# Substitutions in a nanobody against a DUF4192 family protein

The target is a DUF4192 family protein from Micromonospora globbae.

Target sequence: MTHNQPARLPVTSISDLLAAVPYLLGFHPADSLVTIGITGHRITVAARTDLPAPATIPDWAPRAARQHLALLRNVDATTAILIGYGPATTVTPVIDAITPPLHAAGITIVDTLHVTDGRYHSATR

Starting nanobody, numbered sequentially rather than by an antibody scheme: QVQLVESGGGLVQAGGSLRLSCAASGSIAGLDFLGWYRQAPGKQRELVAAIINGRLTLYADSVKGRFTLSRDNAKNTVYLQMNSLKPEDTAVYYCNVKGGRSYWGQGTQVTVSS

Co-folded model of the target and the binder:
């Protein structure tokens, strides 16, 4: 039975992707890191975690990477999009810290998005 | 190591079309990401269009319906057909491919005059 879920519609834009996240999670993320897993053409929210306090990032990052990786593997995804919800000053160091261990584990991060105040921009370097 | 060469940029009047090409020095078949970014002066780089896992195509909202991303695996080339061009599309366009490592072209200028 079909419900009002944006994930059943084709996702063809970044805005479509971002609009799908709250429906996939069941709530609107805030101050969060979300990992989108991509398997073939199928998109899923593989993981969401709170943004850590800055001082805790070095201890947090390898644990979060293992958690996000395990969830990506549950959906057979080796490609991902990272989405940081929050101010750039809090999001950027979190994404920078989790990216190397995900790469080392074989995850291709195809784009990185920062979402602040309902606007987004690509932060892929 | 993959090298990328963009071509097809130039000056065009608003409403016009351009086709960008990105020729790769190696196989693009099986790569996780094939796409185009653009950067206008004083702005952050933004994703324009991407093919992910060879199966999912995404576009920036500002170009959807006007731009079409495609590829020719036999020629190891990625294309961006840009129709109904607007002055806001003026930028340096960069080809990017990812499949373990990320590789960037040097960029091609697109200038859309009113």
């Amino acid at each position: 039975m079909t419900h009002n879920q944006p994930a059943r519609l084709p996702v063809t834009s970044i805005s479509d992707l971002l609009a799908a996240v709250p429906y996939l999670l069941g709530f609107h993320p805030a101050d969060s890191l979300v990992t989108i897993g991509i398997t073939g053409h199928r998109i899923t929210v593989a993981a969401r975690t709170d943004l850590p306090a800055p001082a805790t990032i070095p201890d947090w990052a390898p644990r979060a990477a293992r958690q996000h990786l395990a969830l990506l593997r549950n959906v057979d995804a080796t490609t991902a999009i990272l989405i940081g919800y929050g101010p750039a000053t809090t999001v950027t160091p979190v994404i920078d810290a989790i990216t190397p261990p995900l790469h080392a584990a074989g995850i291709t991060i195809v784009d990185t998005l920062h979402v602040t105040d309902g606007r987004y921009h690509s932060a892929t370097r | 190591q993959v090298q990328l060469v963009e071509s097809g940029g130039g000056l065009v009047q608003a409403g016009g079309s351009l086709r960008l090409s990105c020729a790769a020095s190696g196989s693009i078949a099986g790569l996780d990401f094939l796409g185009w970014y653009r950067q206008a002066p004083g702005k952050q780089r933004e994703l324009v269009a991407a093919i992910i896992n060879g199966r999912l195509t995404l576009y920036a909202d500002s170009v959807k319906g006007r731009f079409t991303l495609s590829r020719d695996n036999a020629k190891n080339t990625v294309y961006l057909q840009m129709n109904s061009l607007k002055p806001e599309d003026t930028a340096v366009y960069y080809c990017n491919v990812k499949g373990g490592r990320s590789y960037w072209g040097q960029g091609t200028q697109v200038t859309v005059s009113s």

All structures and binding effects here are model predictions, and experiments might show something different.

## The CDR2 and CDR3 loops

What does R55Y do in the nanobody's CDR2?

Prediction: A loss against the starting design, which remains the incumbent. Tyrosine rests against the target's G40 and H41, as arginine did, but binder D32 loses touch with target T79, and binder L56 with target H41. The rigid ring may fit this loop less easily than a flexible chain.

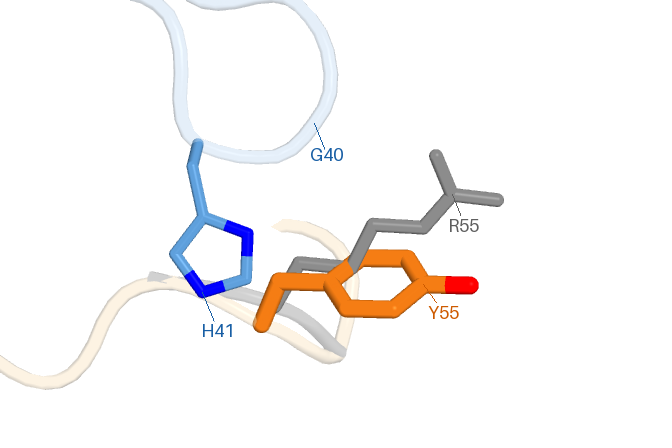
R55Y beside target G40 and H41, with the old side chain in gray, the new one in orange and target residues in blue. Here and below, any dashes link polar atoms that lie close in one sampled model; the discussion ignores those that don't recur across predictions.

How does T57I, also in CDR2, fare?

Prediction: Essentially no change, so it is not kept. Threonine and isoleucine both merely graze the target's V11 and T12, and the added hydrophobic bulk finds little to cover in this pose.

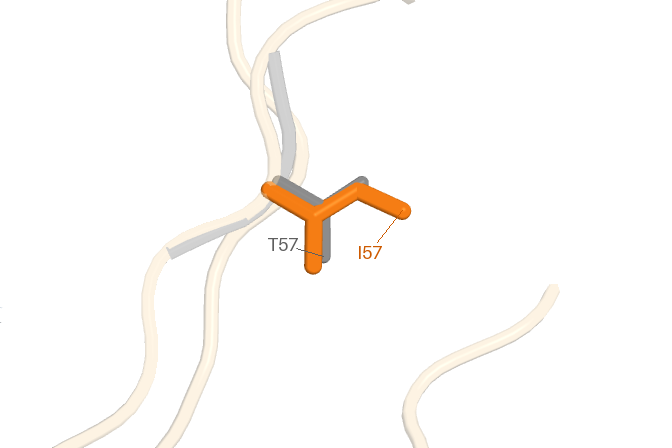
T57I, with no target residue near enough to be drawn.

What happens with K98Y in CDR3?

Prediction: A large loss. Binder K98 lies against the target's T108 and V110 and hydrogen-bonds to the V110 backbone. The tyrosine variant cannot be placed reliably, so its contacts are unknown. A ring is plausibly a poor stand-in for a slender chain with a hydrogen-bond donor at its tip.

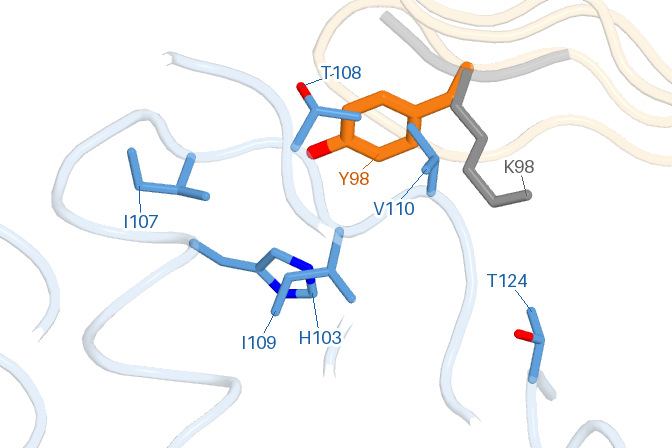
K98Y overlaid on the earlier design's pose, near target T108, I109 and V110.

What is the effect of Y59K in CDR2?

Prediction: The variant is level with the incumbent, which stays. Binder Y59 pairs its backbone with those of target T12 and I14, and lysine retains the T12 pairing. These are main-chain bonds, which may explain why such a different side chain is tolerated.

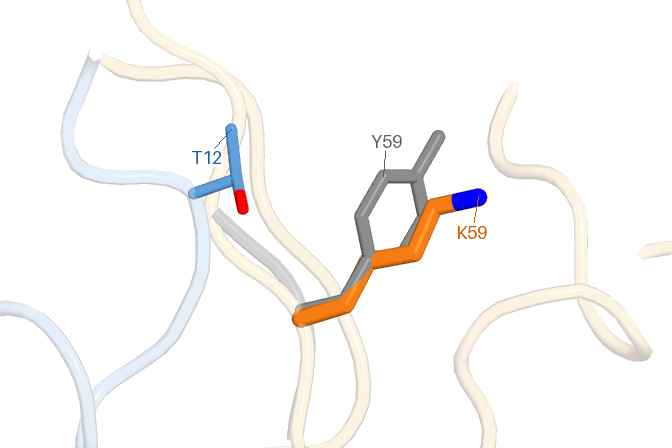
Y59K next to target T12.

## CDR1 and the middle of CDR2

What comes of combining D32N in CDR1 with T57I in CDR2?

Prediction: A gain, and both substitutions enter the incumbent. Binder D32 touched target T79 and T108 and hydrogen-bonded to T108. N32 stays against T108 but bonds to T79, while binder I57 still only skims target V11 and T12. The gain comes despite lost hydrogen bonds from binder N53 to the target's I38 backbone and from binder D61 to target S13.

A neutral amide may suit these uncharged threonines better than a carboxylate. Since T57I alone changed little, D32N is the likelier contributor, but it is never tested by itself.

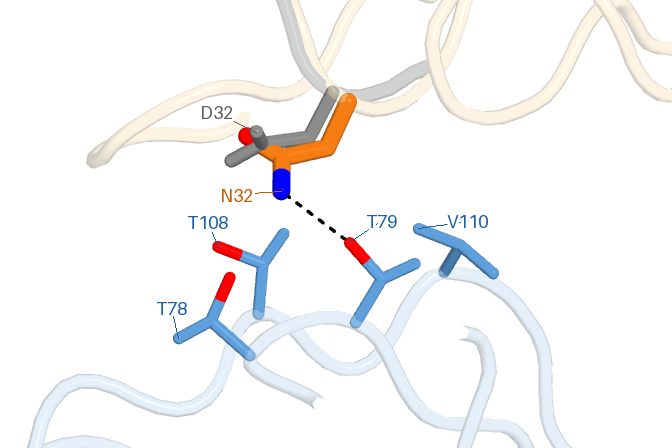
D32N among target T78, T79, T108 and V110.

How does the new incumbent respond to L56I in CDR2?

Prediction: No real difference, and leucine stays. Binder L56 touches target I38 and H41, whereas isoleucine keeps only H41, and binder K64 loses its hydrogen bond to target T12. Binder N53 regains its bond to the target's I38 backbone and binder I57 reaches target L9, which may balance the exchange.

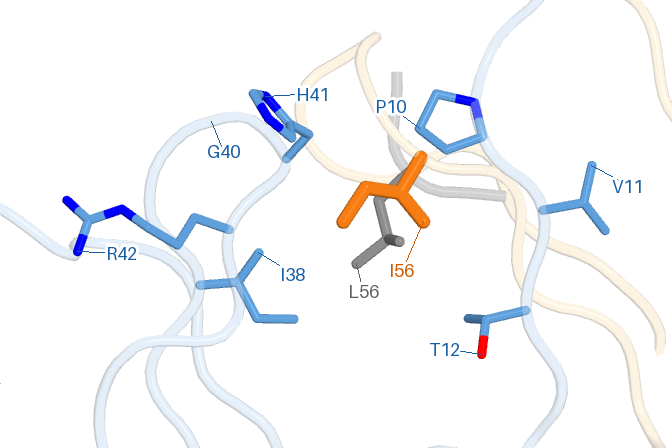
L56I near target T12, I38 and H41.

What does I52Y do in the same loop?

Prediction: It makes a poorer predicted binder. Binder I52 sits against the target's hydrophobic I38 and V110. Tyrosine keeps both and also reaches target I81, so lost contacts do not explain the result. One possibility is that a broad ring with a polar hydroxyl fits this patch less well than a compact aliphatic group.

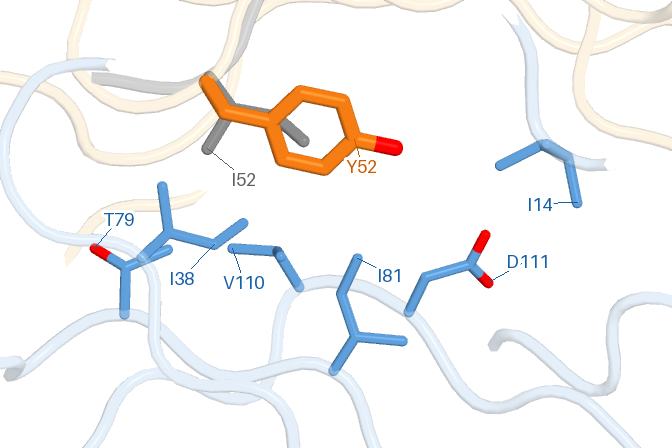
I52Y facing target I38, I81 and V110.

And what about L56V in CDR2?

Prediction: This one is a loss. Like isoleucine, valine keeps target H41 and gives up target I38, and the bond from binder K64 to target T12 again disappears. Those shared changes cannot explain the different outcomes. Valine is a carbon smaller and may simply cover less surface.

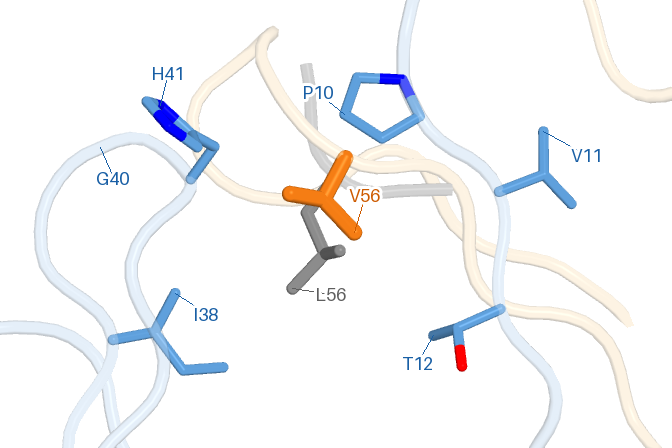
L56V near target T12, I38 and H41.

How do I52W and Y59N, both in CDR2, fare together?

Prediction: The pair gives a much poorer predicted binder, with no trustworthy docked structure. In the incumbent, binder I52 meets target I38 and V110, and binder Y59 pairs with the target backbone at T12 and I14. The earlier single substitutions make bulky tryptophan the stronger suspect, but this trial cannot separate the two.

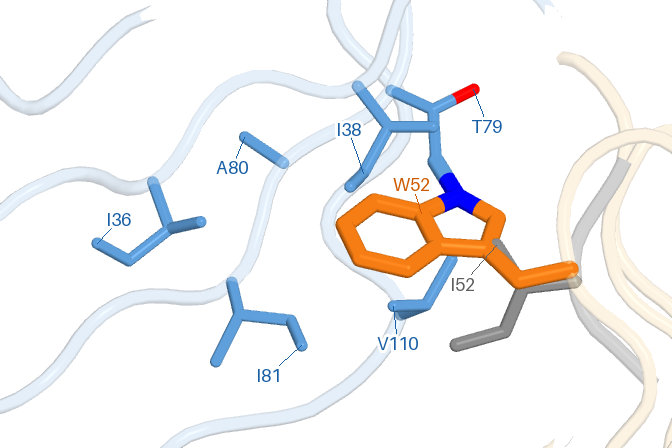
I52W near target I38, T79, I81 and V110.

## Around the target's G40 and V110

What is the result of N53Y in CDR2?

Prediction: A large loss. Binder N53 nestles against target G40 and T79, hydrogen-bonding to the G40 backbone and to T79. Tyrosine bonds to target T78 and T79 but abandons G40. Binder N32 also loses target T79 and T108, and binder Y37 its bond to target D111. The ring appears too large for a spot so close to the target's backbone.

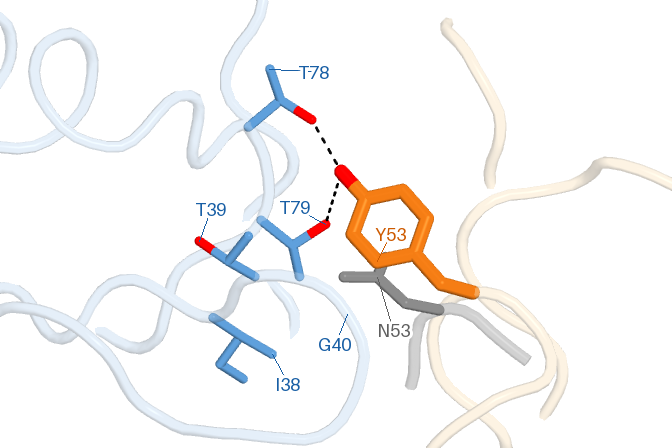
N53Y beside target G40, T78 and T79.

What happens with F33R in CDR1?

Prediction: The variant falls far behind the incumbent. Binder F33 leans on target V110, and arginine keeps that contact while adding a hydrogen bond to the V110 backbone. However, binder I52 leaves target I38, and the bonds from binder N32 to target T79 and binder Y37 to target D111 vanish. The new bond probably cannot repay the cost of placing a charge against a hydrophobic patch.

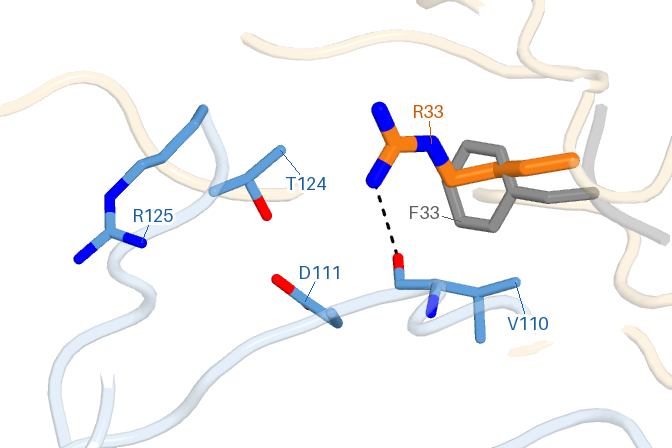
F33R near target V110, D111 and T124.

How does N53T in CDR2 compare?

Prediction: It comes out about even and is not adopted. Threonine loses asparagine's hydrogen bond to target T79, yet stays against T79 and G40 and still bonds to the G40 backbone. Taken with N53Y, this suggests that small size and the G40 interaction matter more than the T79 bond.

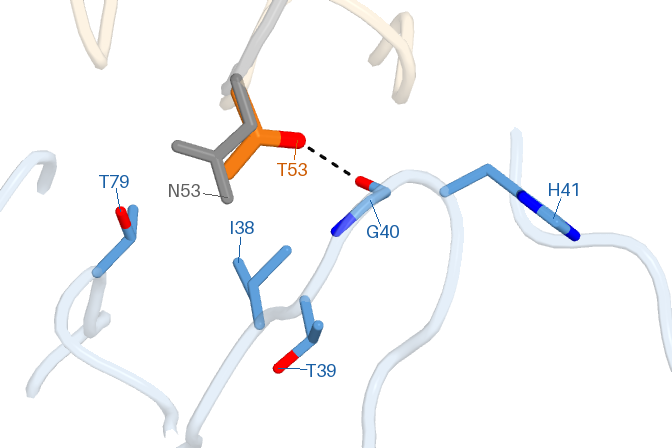
N53T beside target G40 and T79.

What does K98L do in CDR3?

Prediction: It brings a large loss. Leucine touches target T108 and V110 but cannot replace lysine's hydrogen bond to the V110 backbone. The bonds from binder N32 to target T79 and from the binder's G100 backbone to target H103 also go. With tyrosine faring badly too, the position seems to need lysine's reach and charged tip.

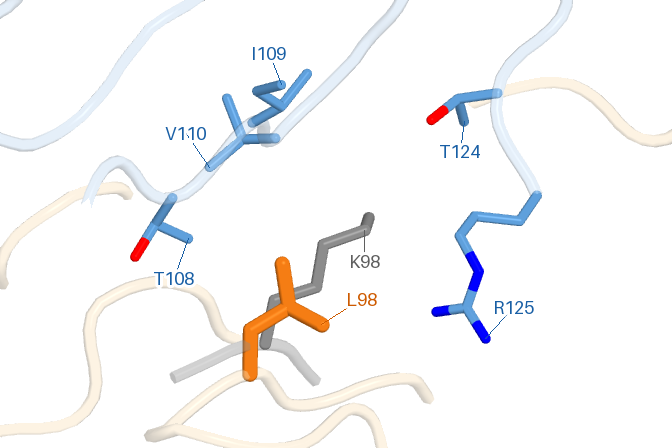
K98L near target T108, I109 and V110.

What is the effect of F33L in CDR1?

Prediction: A better predicted binder, which becomes the incumbent. Where phenylalanine touched only target V110, leucine reaches T108 as well. Binder N32 shifts its hydrogen bond from target T79 to T78. In the binder's framework, Y37 loses its bonds to target D111 and T124, while R45 pairs its backbone with target T124. A smaller side chain that remains hydrophobic may let the two surfaces settle together more closely.

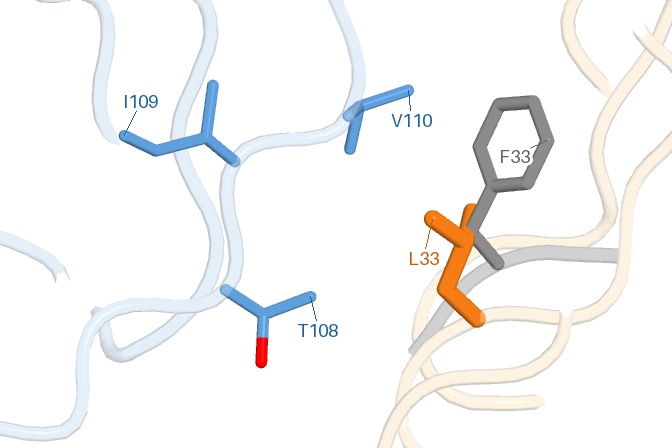
F33L facing target T108, I109 and V110.

## CDR3 and the flanks of CDR2

What follows from G99D in CDR3?

Prediction: Little changes, and glycine stays. Binder G99 only brushes target T108, and aspartate forms no lasting contact, so its charge probably remains in solvent. Neighboring binder K98 loses the hydrogen bond it now makes to the target's I109 backbone, at no clear cost.

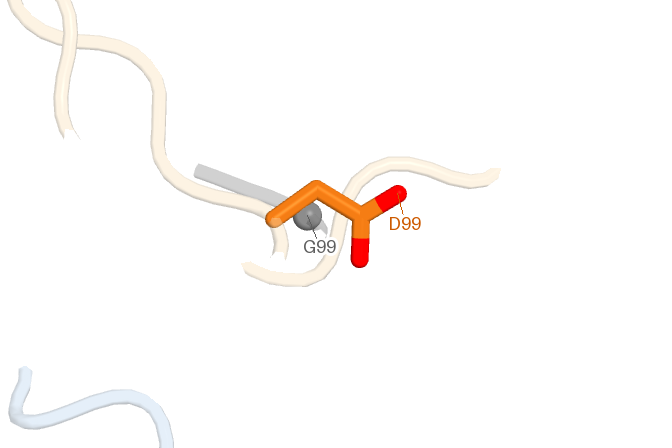
G99D, with no target residue close enough to show.

What happens when I57T restores the starting residue in CDR2?

Prediction: A loss, so isoleucine is retained. In this incumbent, binder I57 lies against target L9 and pairs its backbone with target P10 and T12. Threonine falls back to grazing target V11 and T12, while binder L56 loses target P10 and binder Y59 loses target V11.

Isoleucine's contact with L9 may hold the two backbones together. The same exchange made little difference in the starting design, so its value seems to depend on the other substitutions.

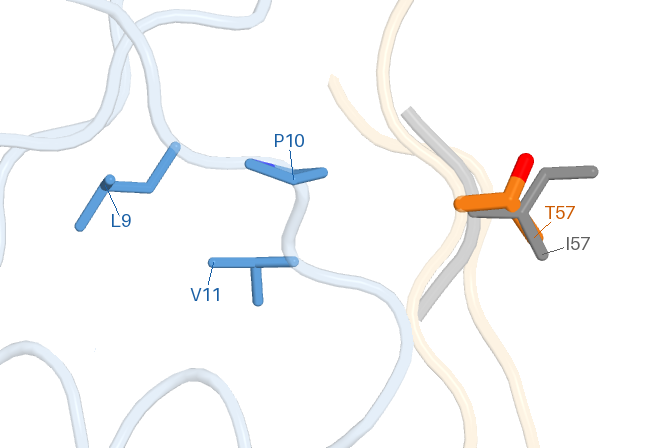
I57T near target L9, P10 and V11.

How does I52T in CDR2 fare?

Prediction: It is a far poorer predicted binder, and its position on the target is uncertain. Binder I52 now covers target I38, T79 and V110. Threonine is similarly branched but smaller and polar, and probably leaves that patch underfilled. Together with the aromatic variants, this points to a need for both the right size and a nonpolar surface.

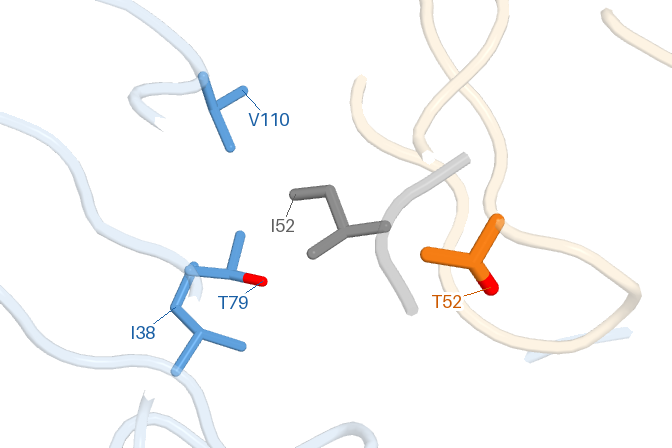
I52T overlaid on the earlier design's pose, beside target I38, T79 and V110.

What does the adjacent CDR2 substitution I51L do?

Prediction: The outcome is effectively a tie, and the incumbent stands. Both side chains make only glancing contact with target L9, so rearranging the branch changes little at the interface.

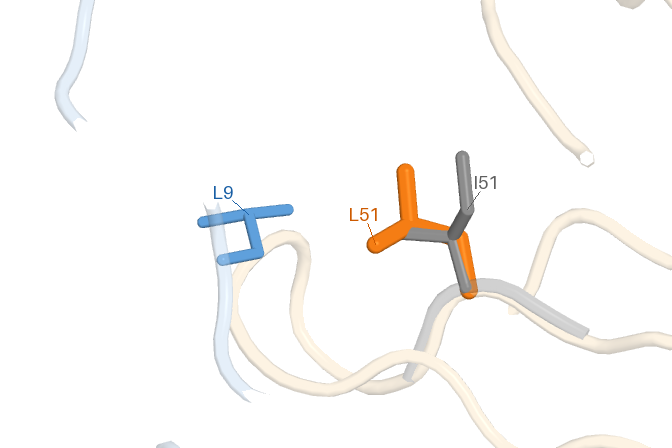
I51L near target L9.

## What this target wants from a binder

The best design carries D32N, F33L and T57I. It is a far better predicted binder than the starting nanobody, and its interface is modelled with confidence.

Final sequence: QVQLVESGGGLVQAGGSLRLSCAASGSIAGLNLLGWYRQAPGKQRELVAAIINGRLILYADSVKGRFTLSRDNAKNTVYLQMNSLKPEDTAVYYCNVKGGRSYWGQGTQVTVSS

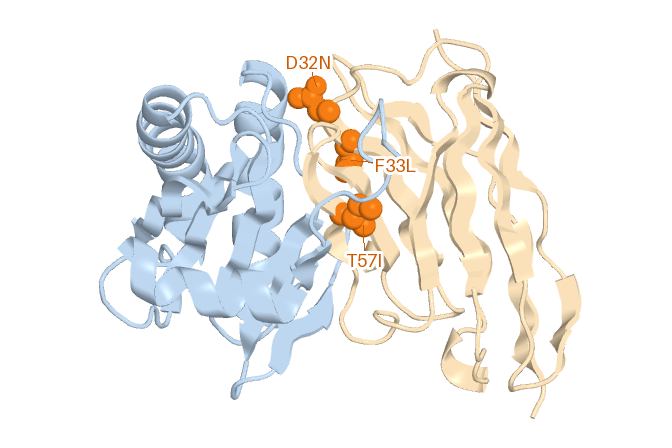
The final complex, with the target in pale blue, the binder in pale orange and side chains that differ from the start as orange spheres.

The predictions favor medium-sized aliphatic side chains over the target's I38 and V110: isoleucine at binder position 52 and leucine at 33. Beside them, they favor small, neutral hydrogen-bonding residues, with asparagine or threonine at binder 53 for the target's G40 backbone and probably asparagine at binder 32 for target T78 and T108. Lysine is preferred at binder 98, where it reaches the target backbone around I109 and V110.

Along the target's L9 to I14 stretch, the modelled interface relies on backbone pairing by binder 57 and 59. Isoleucine is favored at 57 once the CDR1 substitutions are present, with leucine or isoleucine at 56. Binder positions 51, 59 and 99 each tolerate the single substitution tried there. The binder's framework adds contacts from R45 and L47 to the target's C-terminal end and from D61 to target S15 and Y120, though no trial alters those residues.

The predictions argue against tyrosine at binder 52, 53, 55 or 98, arginine at 33, leucine at 98, and shrinking 52 to threonine or 56 to valine. An extra contact or hydrogen bond is no guarantee of a predicted gain when the side chain's size or polarity is at odds with its surroundings.